Substitutions in an antibody Fv directed at citrate lyase acyl carrier protein

The antibody Fv covers a face of β-strands and adjoining loops on the citrate lyase acyl carrier protein from Eubacteriales, where charged and polar side chains lie among exposed aromatic rings. All structures are computed, and every verdict on binding comes from a prediction rather than a measurement.

Target sequence: MRMTGHAGFDKPQDCSVTVTLRDAGGVEIFLQSKQEKLFGGAIRSCAESCLEELGVENALVEIQDYGCLDFAIRARLKTAVRRARGAEHG

Starting Fv: VH: QVQLQESGPGLVKPSQTLSLTCSFSGFSLSSSDYELGWIRQPSGKGLEWLAYIDWEGETAYNPSLKSRLTISKDTSKNQVSLKITSVTAADTAVYFCARSISIRFDYWGQGTLVTVSS VL: DIQMTQSTSSLSASVGDRVTITCRASQRINNALAWYQQKPGKAVKLLIYYAKRLESGVPSRFSGSGSGTDYTLTISSLQQEDFATYFCQQKFGLTFTFGQGTKLEIK

A model of the two together, with the target as the first chain:
């Protein structure tokens, strides 16, 4: 069963983060950011580090970055993972 | 099974407000990961995104139409509604509701035709 | 705003043919692109997202490729049921925009 969690919204200075937990395939990160050429590696490393800390081994991770800071990306990612694991929105 | 069904008036007179309802089943907007949106298609033409609404009530609108659009939800009825004010013949189209996730619309309704005519 | 252009409005092919449909973005979109199939009287169906990832339940004869501004949908061996109109769609910015569509007619 696919379990999906989301945090954030498509607006300036925010990011939208969606995590779909999977049975296999490792962690696959799709990043959309206007900053990708300069900071894409750093954003991906930040996300990978966060996922490792959360014990996420197999997931599709989708990030739409509209000018979000690294700590906000981590916060959105943690929330999305919690929600994908069955936590309620509230 | 995820299902979405549009309902609308069929025919609307110019200058009136068009009201559409999307009824859905097989998921809840109180789930953590889905939004519902509206897309339209004039006859023989392409698709135009109108709006979406998430589980918290956050909304996004196509900027070219924003002043005339209102999207709302009724989670107790599993319904999302769209209103378009001051309609003209240019608003004649098939109207689709669709479930969005991340960058895509993964389930669509079959659409409902709305004709704006005197 | 980001415009999506499908330069071919219609094309014809035979069952068994390899078919490609192209889509161009007005700026780079980092693979934030989806492909849809639309048949008359049927709900629109998601085929491909993130340019290359096949949606669950979609036949493996469908594939996506491309990067930057240029993207393609390929049907490796055309089937009778693949007669449809195909749309690309981007979501790199804050709005969704769609290509004009390519109608695939089977000879």
């Amino acid at each position: 069963m696919r379990m999906t969690g989301h945090a954030g919204f498509d607006k300036p200075q925010d990011c939208s983060v969606t995590v779909t937990l999977r049975d296999a395939g490792g962690v696959e990160i799709f990043l959309q950011s206007k900053q990708e050429k300069l900071f894409g590696g750093a954003i991906r490393s930040c996300a990978e580090s966060c996922l490792e800390e959360l014990g996420v081994e197999n997931a599709l991770v989708e990030i739409q970055d509209y000018g979000c800071l690294d700590f906000a990306i981590r916060a959105r990612l943690k929330t999305a993972v919690r929600r994908a694991r069955g936590a309620e929105h509230g | 099974q995820v299902q979405l069904q549009e309902s609308g008036p069929g025919l609307v007179k110019p200058s009136q407000t068009l009201s559409l309802t999307c009824s859905f089943s097989g998921f809840s907007l109180s789930s953590s990961d889905y939004e519902l949106g509206w897309i339209r298609q004039p006859s023989g033409k392409g698709l135009e995104w109108l709006a979406y609404i998430d589980w918290e009530g956050e909304t996004a609108y196509n900027p070219s139409l924003k002043s005339r659009l209102t999207i709302s939800k009724d989670t107790s009825k599993n319904q999302v509604s769209l209103k378009i004010t001051s309609v003209t013949a240019a608003d004649t189209a098939v109207y689709f509701c669709a479930r969005s996730i991340s960058i895509r619309f993964d389930y669509w309704g079959q659409g409902t035709l709305v004709t704006v005519s005197s | 705003d980001i415009q999506m252009t499908q330069s071919t409005s219609s094309l014809s092919a035979s069952v068994g043919d390899r078919v490609t449909i192209t889509c161009r973005a007005s700026q780079r979109i980092n693979n934030a692109l989806a492909w849809y199939q639309q048949k008359p009287g049927k709900a629109v169906k998601l085929l491909i997202y993130y340019a290359k990832r096949l949606e669950s339940g979609v036949p493996s004869r469908f594939s996506g490729s491309g990067s930057g501004t240029d993207y393609t949908l390929t049907i490796s061996s055309l089937q009778q049921e693949d007669f449809a109109t195909y749309f690309c769609q981007q979501k790199f910015g804050l709005t969704f925009t769609f290509g004009q569509g390519t109608k695939l007619e089977i000879k």

Binder residues are marked VH or VL, and numbering runs sequentially along each chain. Each design is made from the best one so far, the parent, which is initially the starting Fv.

VH R104→G + VL L94→W comes out far behind in the prediction. In the parent, the CDR-H3 arginine forms a salt bridge with target E62, and the CDR-L3 leucine rests against target D10, K11, P12 and Y66. The new complex cannot be modelled reliably, and the two effects cannot be separated.

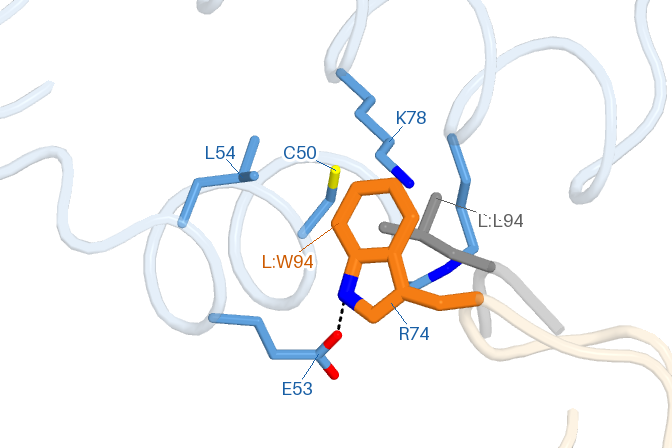
VL L94→W is shown with the parent overlaid on the new pose, the old side chain gray, the new one orange, and target C50, E53, L54, R74 and K78 blue. In every panel, a dashed line is a polar contact in that particular model; some don't hold up in repeat predictions, and the text doesn't count them.

VH D33→Y + VL A32→L is a much poorer predicted binder. The CDR-H1 aspartate grazes target T4, G5 and H6, while the CDR-L1 alanine lies against target Q32. Either larger replacement might crowd the interface, but no dependable pose emerges to show it.

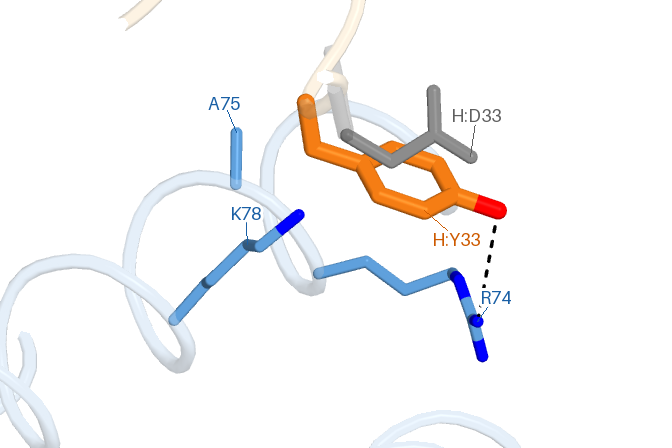
VH D33→Y appears near target R74, A75 and K78, with the parent overlaid on the new pose.

VH S32→Q + VH R104→Y is far inferior by the score. It replaces a serine touching target R83 and removes the positive charge paired with target E62. The placement of the Fv becomes uncertain, leaving the new contacts unknown.

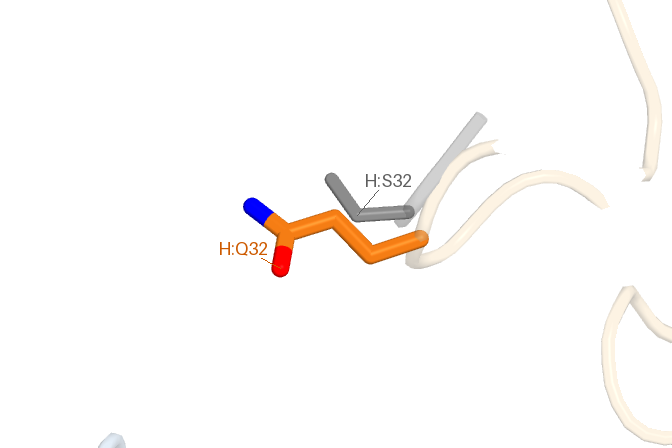
VH S32→Q is shown with the parent overlaid on the new pose.

VH D33→V comes out ahead in the prediction and becomes the parent. Valine packs against target T4 and G5, which aspartate only grazes, suggesting that a compact nonpolar group suits this strand. VH S32 also gains hydrogen bonds to target H6, while VH E56 meets target F9 in place of VH Y52, D54 and A60.

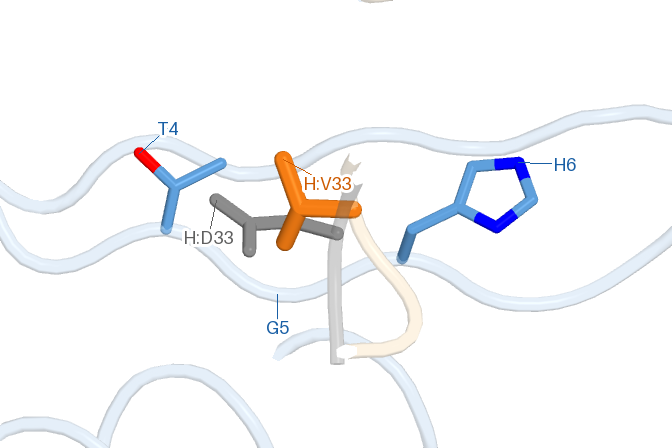
VH D33→V is shown with target T4, G5 and H6.

VH V33→K + VL A32→H is predicted to be severely damaging. Larger, more polar side chains replace those packed against target T4 and G5 and against target Q32, respectively. No trustworthy pose results, and either could be responsible.

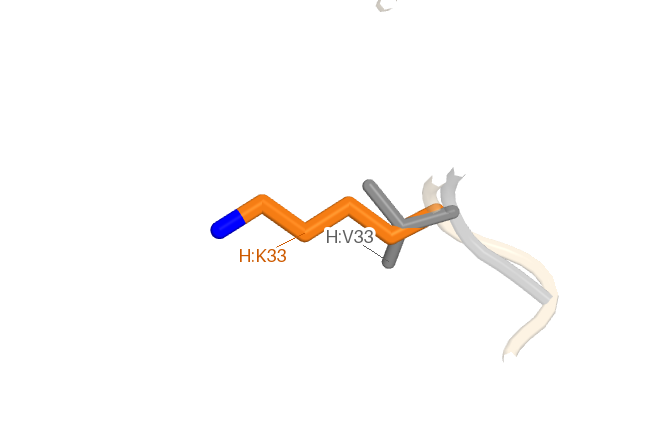
VH V33→K is shown with the parent overlaid on the new pose.

VH E35→I + VL A32→G is superior by the score, and both substitutions are carried forward. VH position 35 has no stable target contact before or after, and the glycine only brushes target Q32, where alanine packs. VL N30 gains a hydrogen bond to the target S33 backbone, and VH E58 shifts from target F9 to K11. Neither substitution can be credited alone.

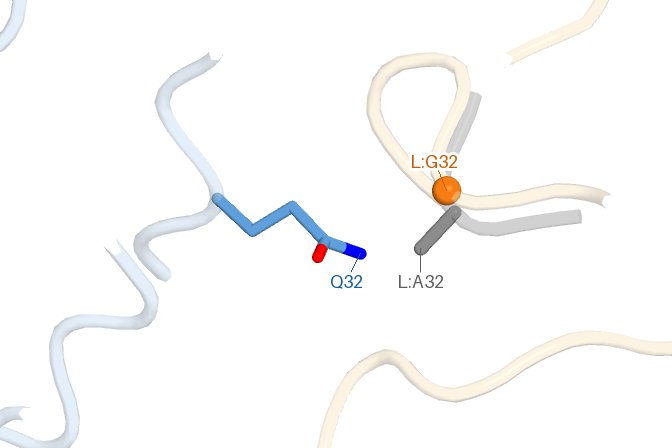
VL A32→G is shown beside target Q32.

VH S30→T is predicted to be tolerated, with no clear gain, so the parent stays. Neither residue makes lasting contact with the target.

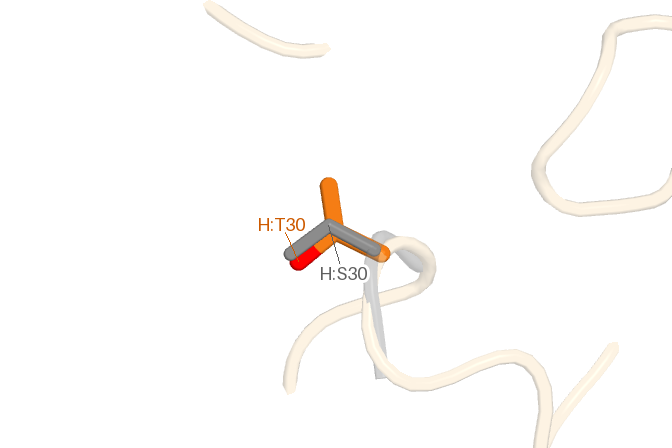
VH S30→T is shown in close-up.

With VH S32→N, the design is about level by the score and is not kept. Serine's side-chain hydrogen bond to target H6 disappears, but the bond from the binder's backbone persists, which may be enough.

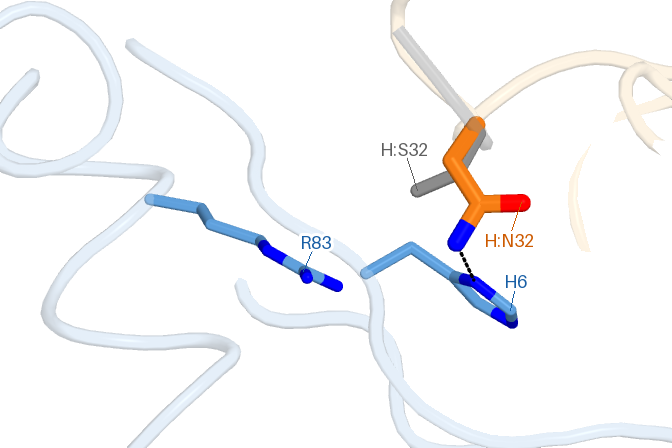
VH S32→N is shown with target H6 and R83.

VH R104→N falls far behind in the prediction. The shorter, neutral asparagine loses the salt bridge to target E62 and finds no stable partner, and contacts with target H6 and K11 lapse elsewhere. This isolates the arginine's importance and suggests that its loss also hurts both earlier designs lacking it.

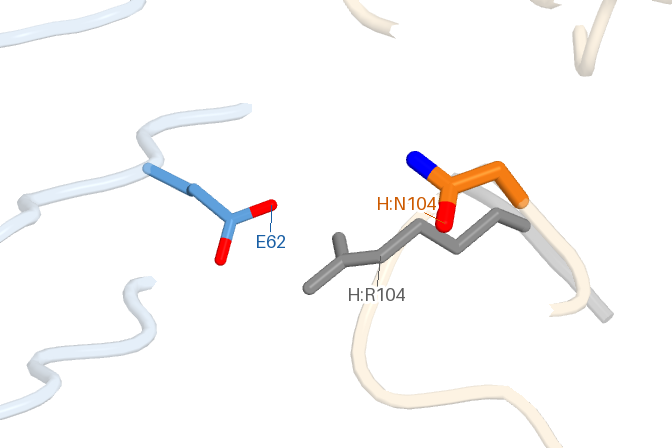
VH R104→N is shown with target E62.

VL L94→I is a comparable predicted binder, and leucine is retained. Isoleucine keeps the contact with target D10 but not those with K11, P12 and Y66, while VH S102 gains packing on target E62. Leucine's exact fit appears dispensable.

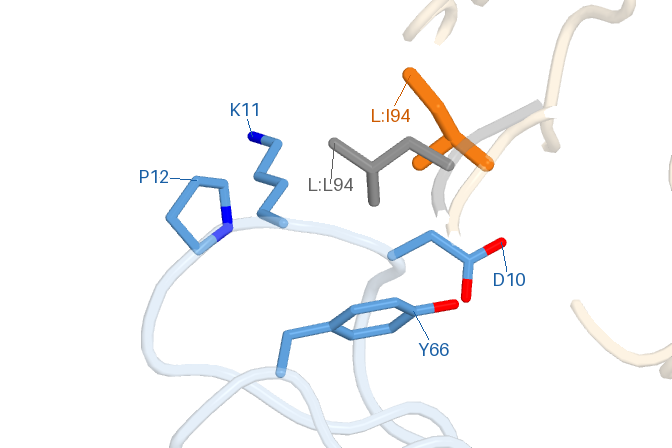
VL L94→I is shown with target D10, K11, P12 and Y66.

VL G32→Q is markedly inferior by the score. The new glutamine packs against target Q32, which glycine hardly reaches, but the VL K91 backbone loses its hydrogen bond to that residue. Bulk here probably obstructs a close approach, consistent with the earlier leucine and histidine designs.

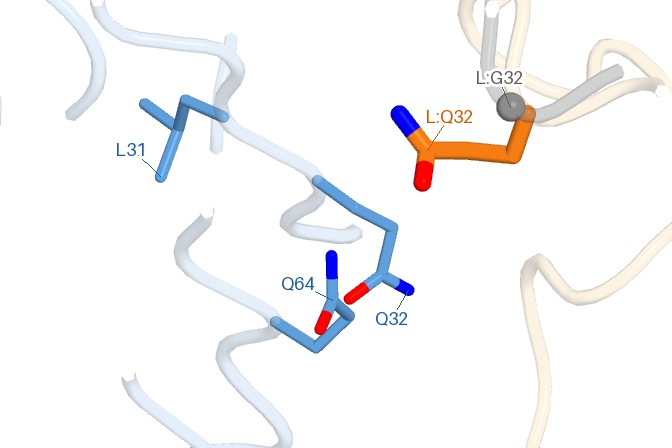
VL G32→Q is shown with target L31, Q32 and Q64.

VH V33→A comes out about even in the prediction, so valine stays. Alanine still packs against target T4 and G5. Hydrogen bonds from VH S32 to target H6 are lost, perhaps offset by new packing on target F9 and R83.

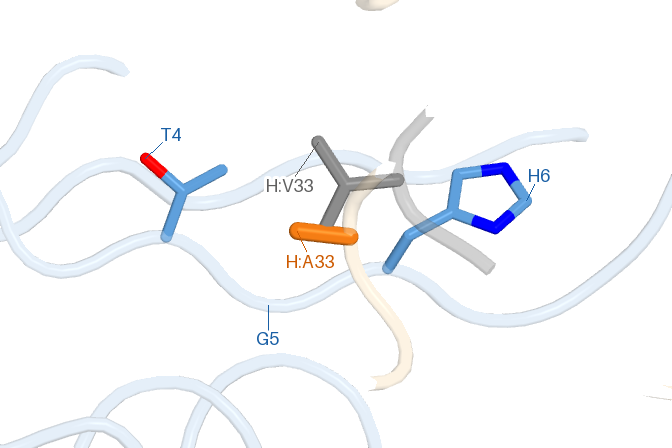
VH V33→A is shown with target T4, G5 and H6.

VL Y49→W + VL R53→I gives a poorer predicted binder. The framework tryptophan packs against target L60, which tyrosine only skims. Isoleucine keeps the contact with target F30 and removes a like-charge approach to R22, but gives up the salt bridge to E28. That loss, with those of hydrogen bonds to target E62 and Q32, may outweigh the added packing.

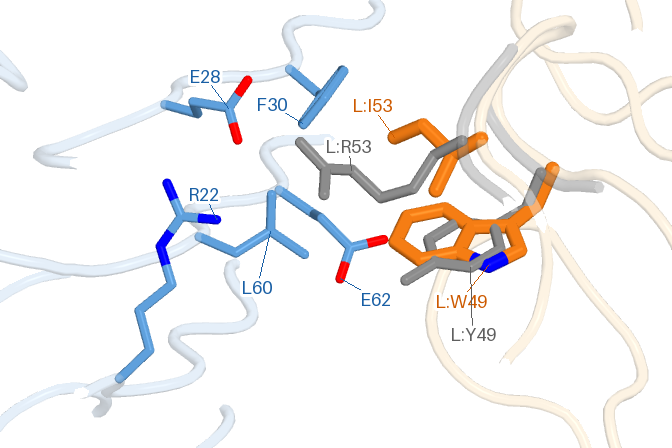
VL Y49→W + VL R53→I is shown with target R22, E28, F30, L60 and E62.

VH S102→R is predicted to be highly damaging. Serine hydrogen-bonds to target E62 and Q64, whereas arginine bonds to target S16 and lies against T18 and E62 without a salt bridge. Neighbouring VH I103 also loses its packing on target Q64. The site seems to need a short polar group despite the nearby acid.

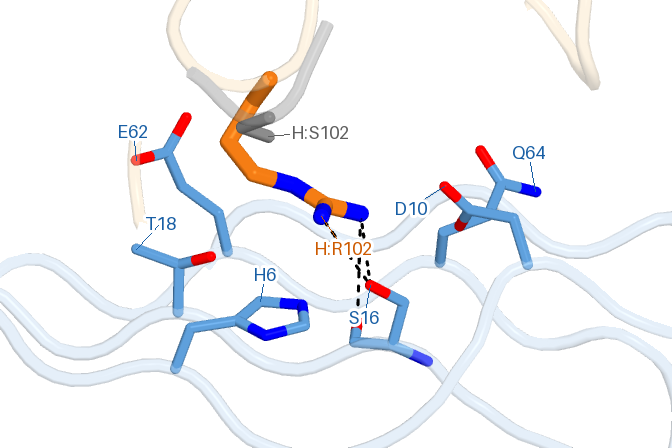
VH S102→R is shown with target S16, T18, E62 and Q64.

VL Y50→D comes out far behind in the prediction. The CDR-L2 tyrosine covers target F30, Q32 and E62 and hydrogen-bonds to E62 and Q64. Aspartate lacks the ring and might repel target E62, although no reliable pose supports that inference.

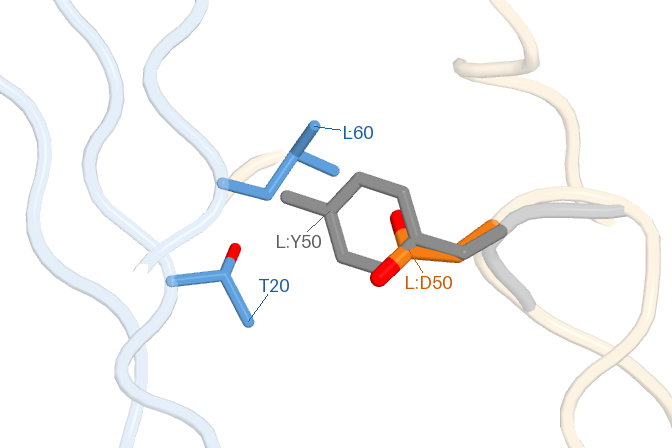
VL Y50→D appears near target T20 and L60, with the parent overlaid on the new pose.

VH S100→R is predicted to be advantageous and passes into the parent. Serine has no persistent target contact, but the long, positive arginine reaches target D10 and forms a salt bridge, the likely source of the gain. VH Y52 and D54 return to target F9, while VH E58 lets go of target K11.

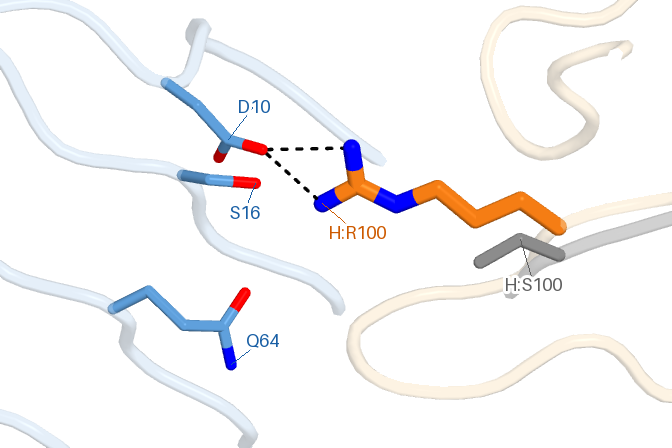
VH S100→R is shown with target D10, S16 and Q64.

VH R100→H is inferior by the score. Histidine, shorter and mostly uncharged, makes only glancing contact with target D10, which supports the salt bridge as the reason arginine is favored.

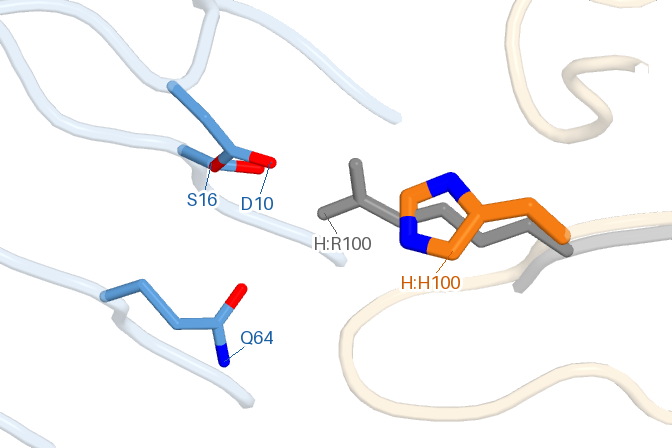
VH R100→H is shown with target D10, S16 and Q64.

VH D54→G + VH A60→E is predicted to be tolerated without clear benefit and is not adopted. Both positions, along with VH Y52, lose contact with target F9, while the glutamate forms a salt bridge with target K11. These changes may roughly cancel.

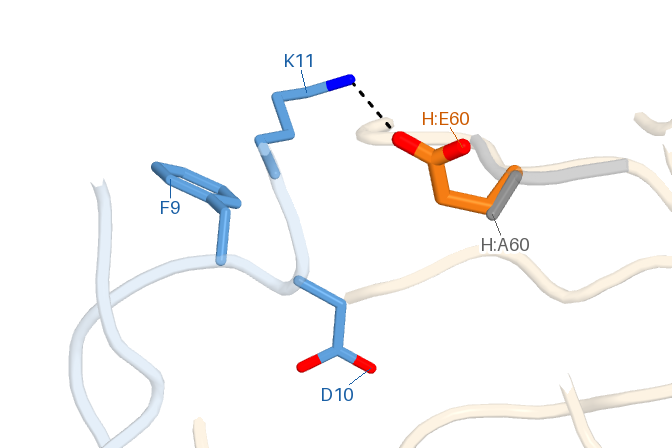
VH A60→E is shown with target F9, D10 and K11.

The best design overall carries VH D33→V + VH E35→I + VH S100→R + VL A32→G. It is a far better predicted binder than the starting Fv, and its interface is modelled with confidence.

Final Fv: VH: QVQLQESGPGLVKPSQTLSLTCSFSGFSLSSSVYILGWIRQPSGKGLEWLAYIDWEGETAYNPSLKSRLTISKDTSKNQVSLKITSVTAADTAVYFCARRISIRFDYWGQGTLVTVSS VL: DIQMTQSTSSLSASVGDRVTITCRASQRINNGLAWYQQKPGKAVKLLIYYAKRLESGVPSRFSGSGSGTDYTLTISSLQQEDFATYFCQQKFGLTFTFGQGTKLEIK

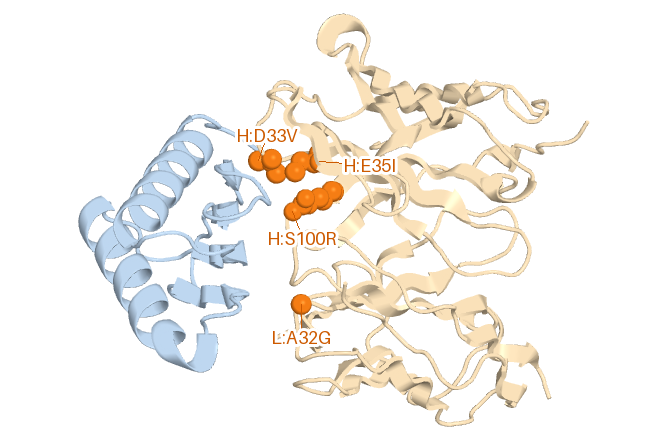
The final complex is shown with the target pale blue, the binder pale orange and the substituted side chains as orange spheres.

The predictions favor a binder that meets this target's acids with long, positive side chains, above all VH R104 at target E62 and VH R100 at target D10. VL K91 and VL R53 add salt bridges to target D10 and E28, respectively, though neither is tested alone. Around target E62 and Q64, the preferred partners are a small hydrogen-bonding residue at VH 102 and a tyrosine at VL 50, whose ring also covers target F30. A compact nonpolar residue suits VH 33, opposite target T4 and G5, and VL 32 is best kept very small beside target Q32, with glycine favored in combination with VH I35.

VH 30, 32, 54 and 60 and VL 94 show some latitude. The changes to avoid, by these predictions, are removing either CDR-H3 arginine, adding bulk at VL 32, placing an acid at VL 50, and putting arginine at VH 102, where it costs hydrogen bonds without supplying a salt bridge.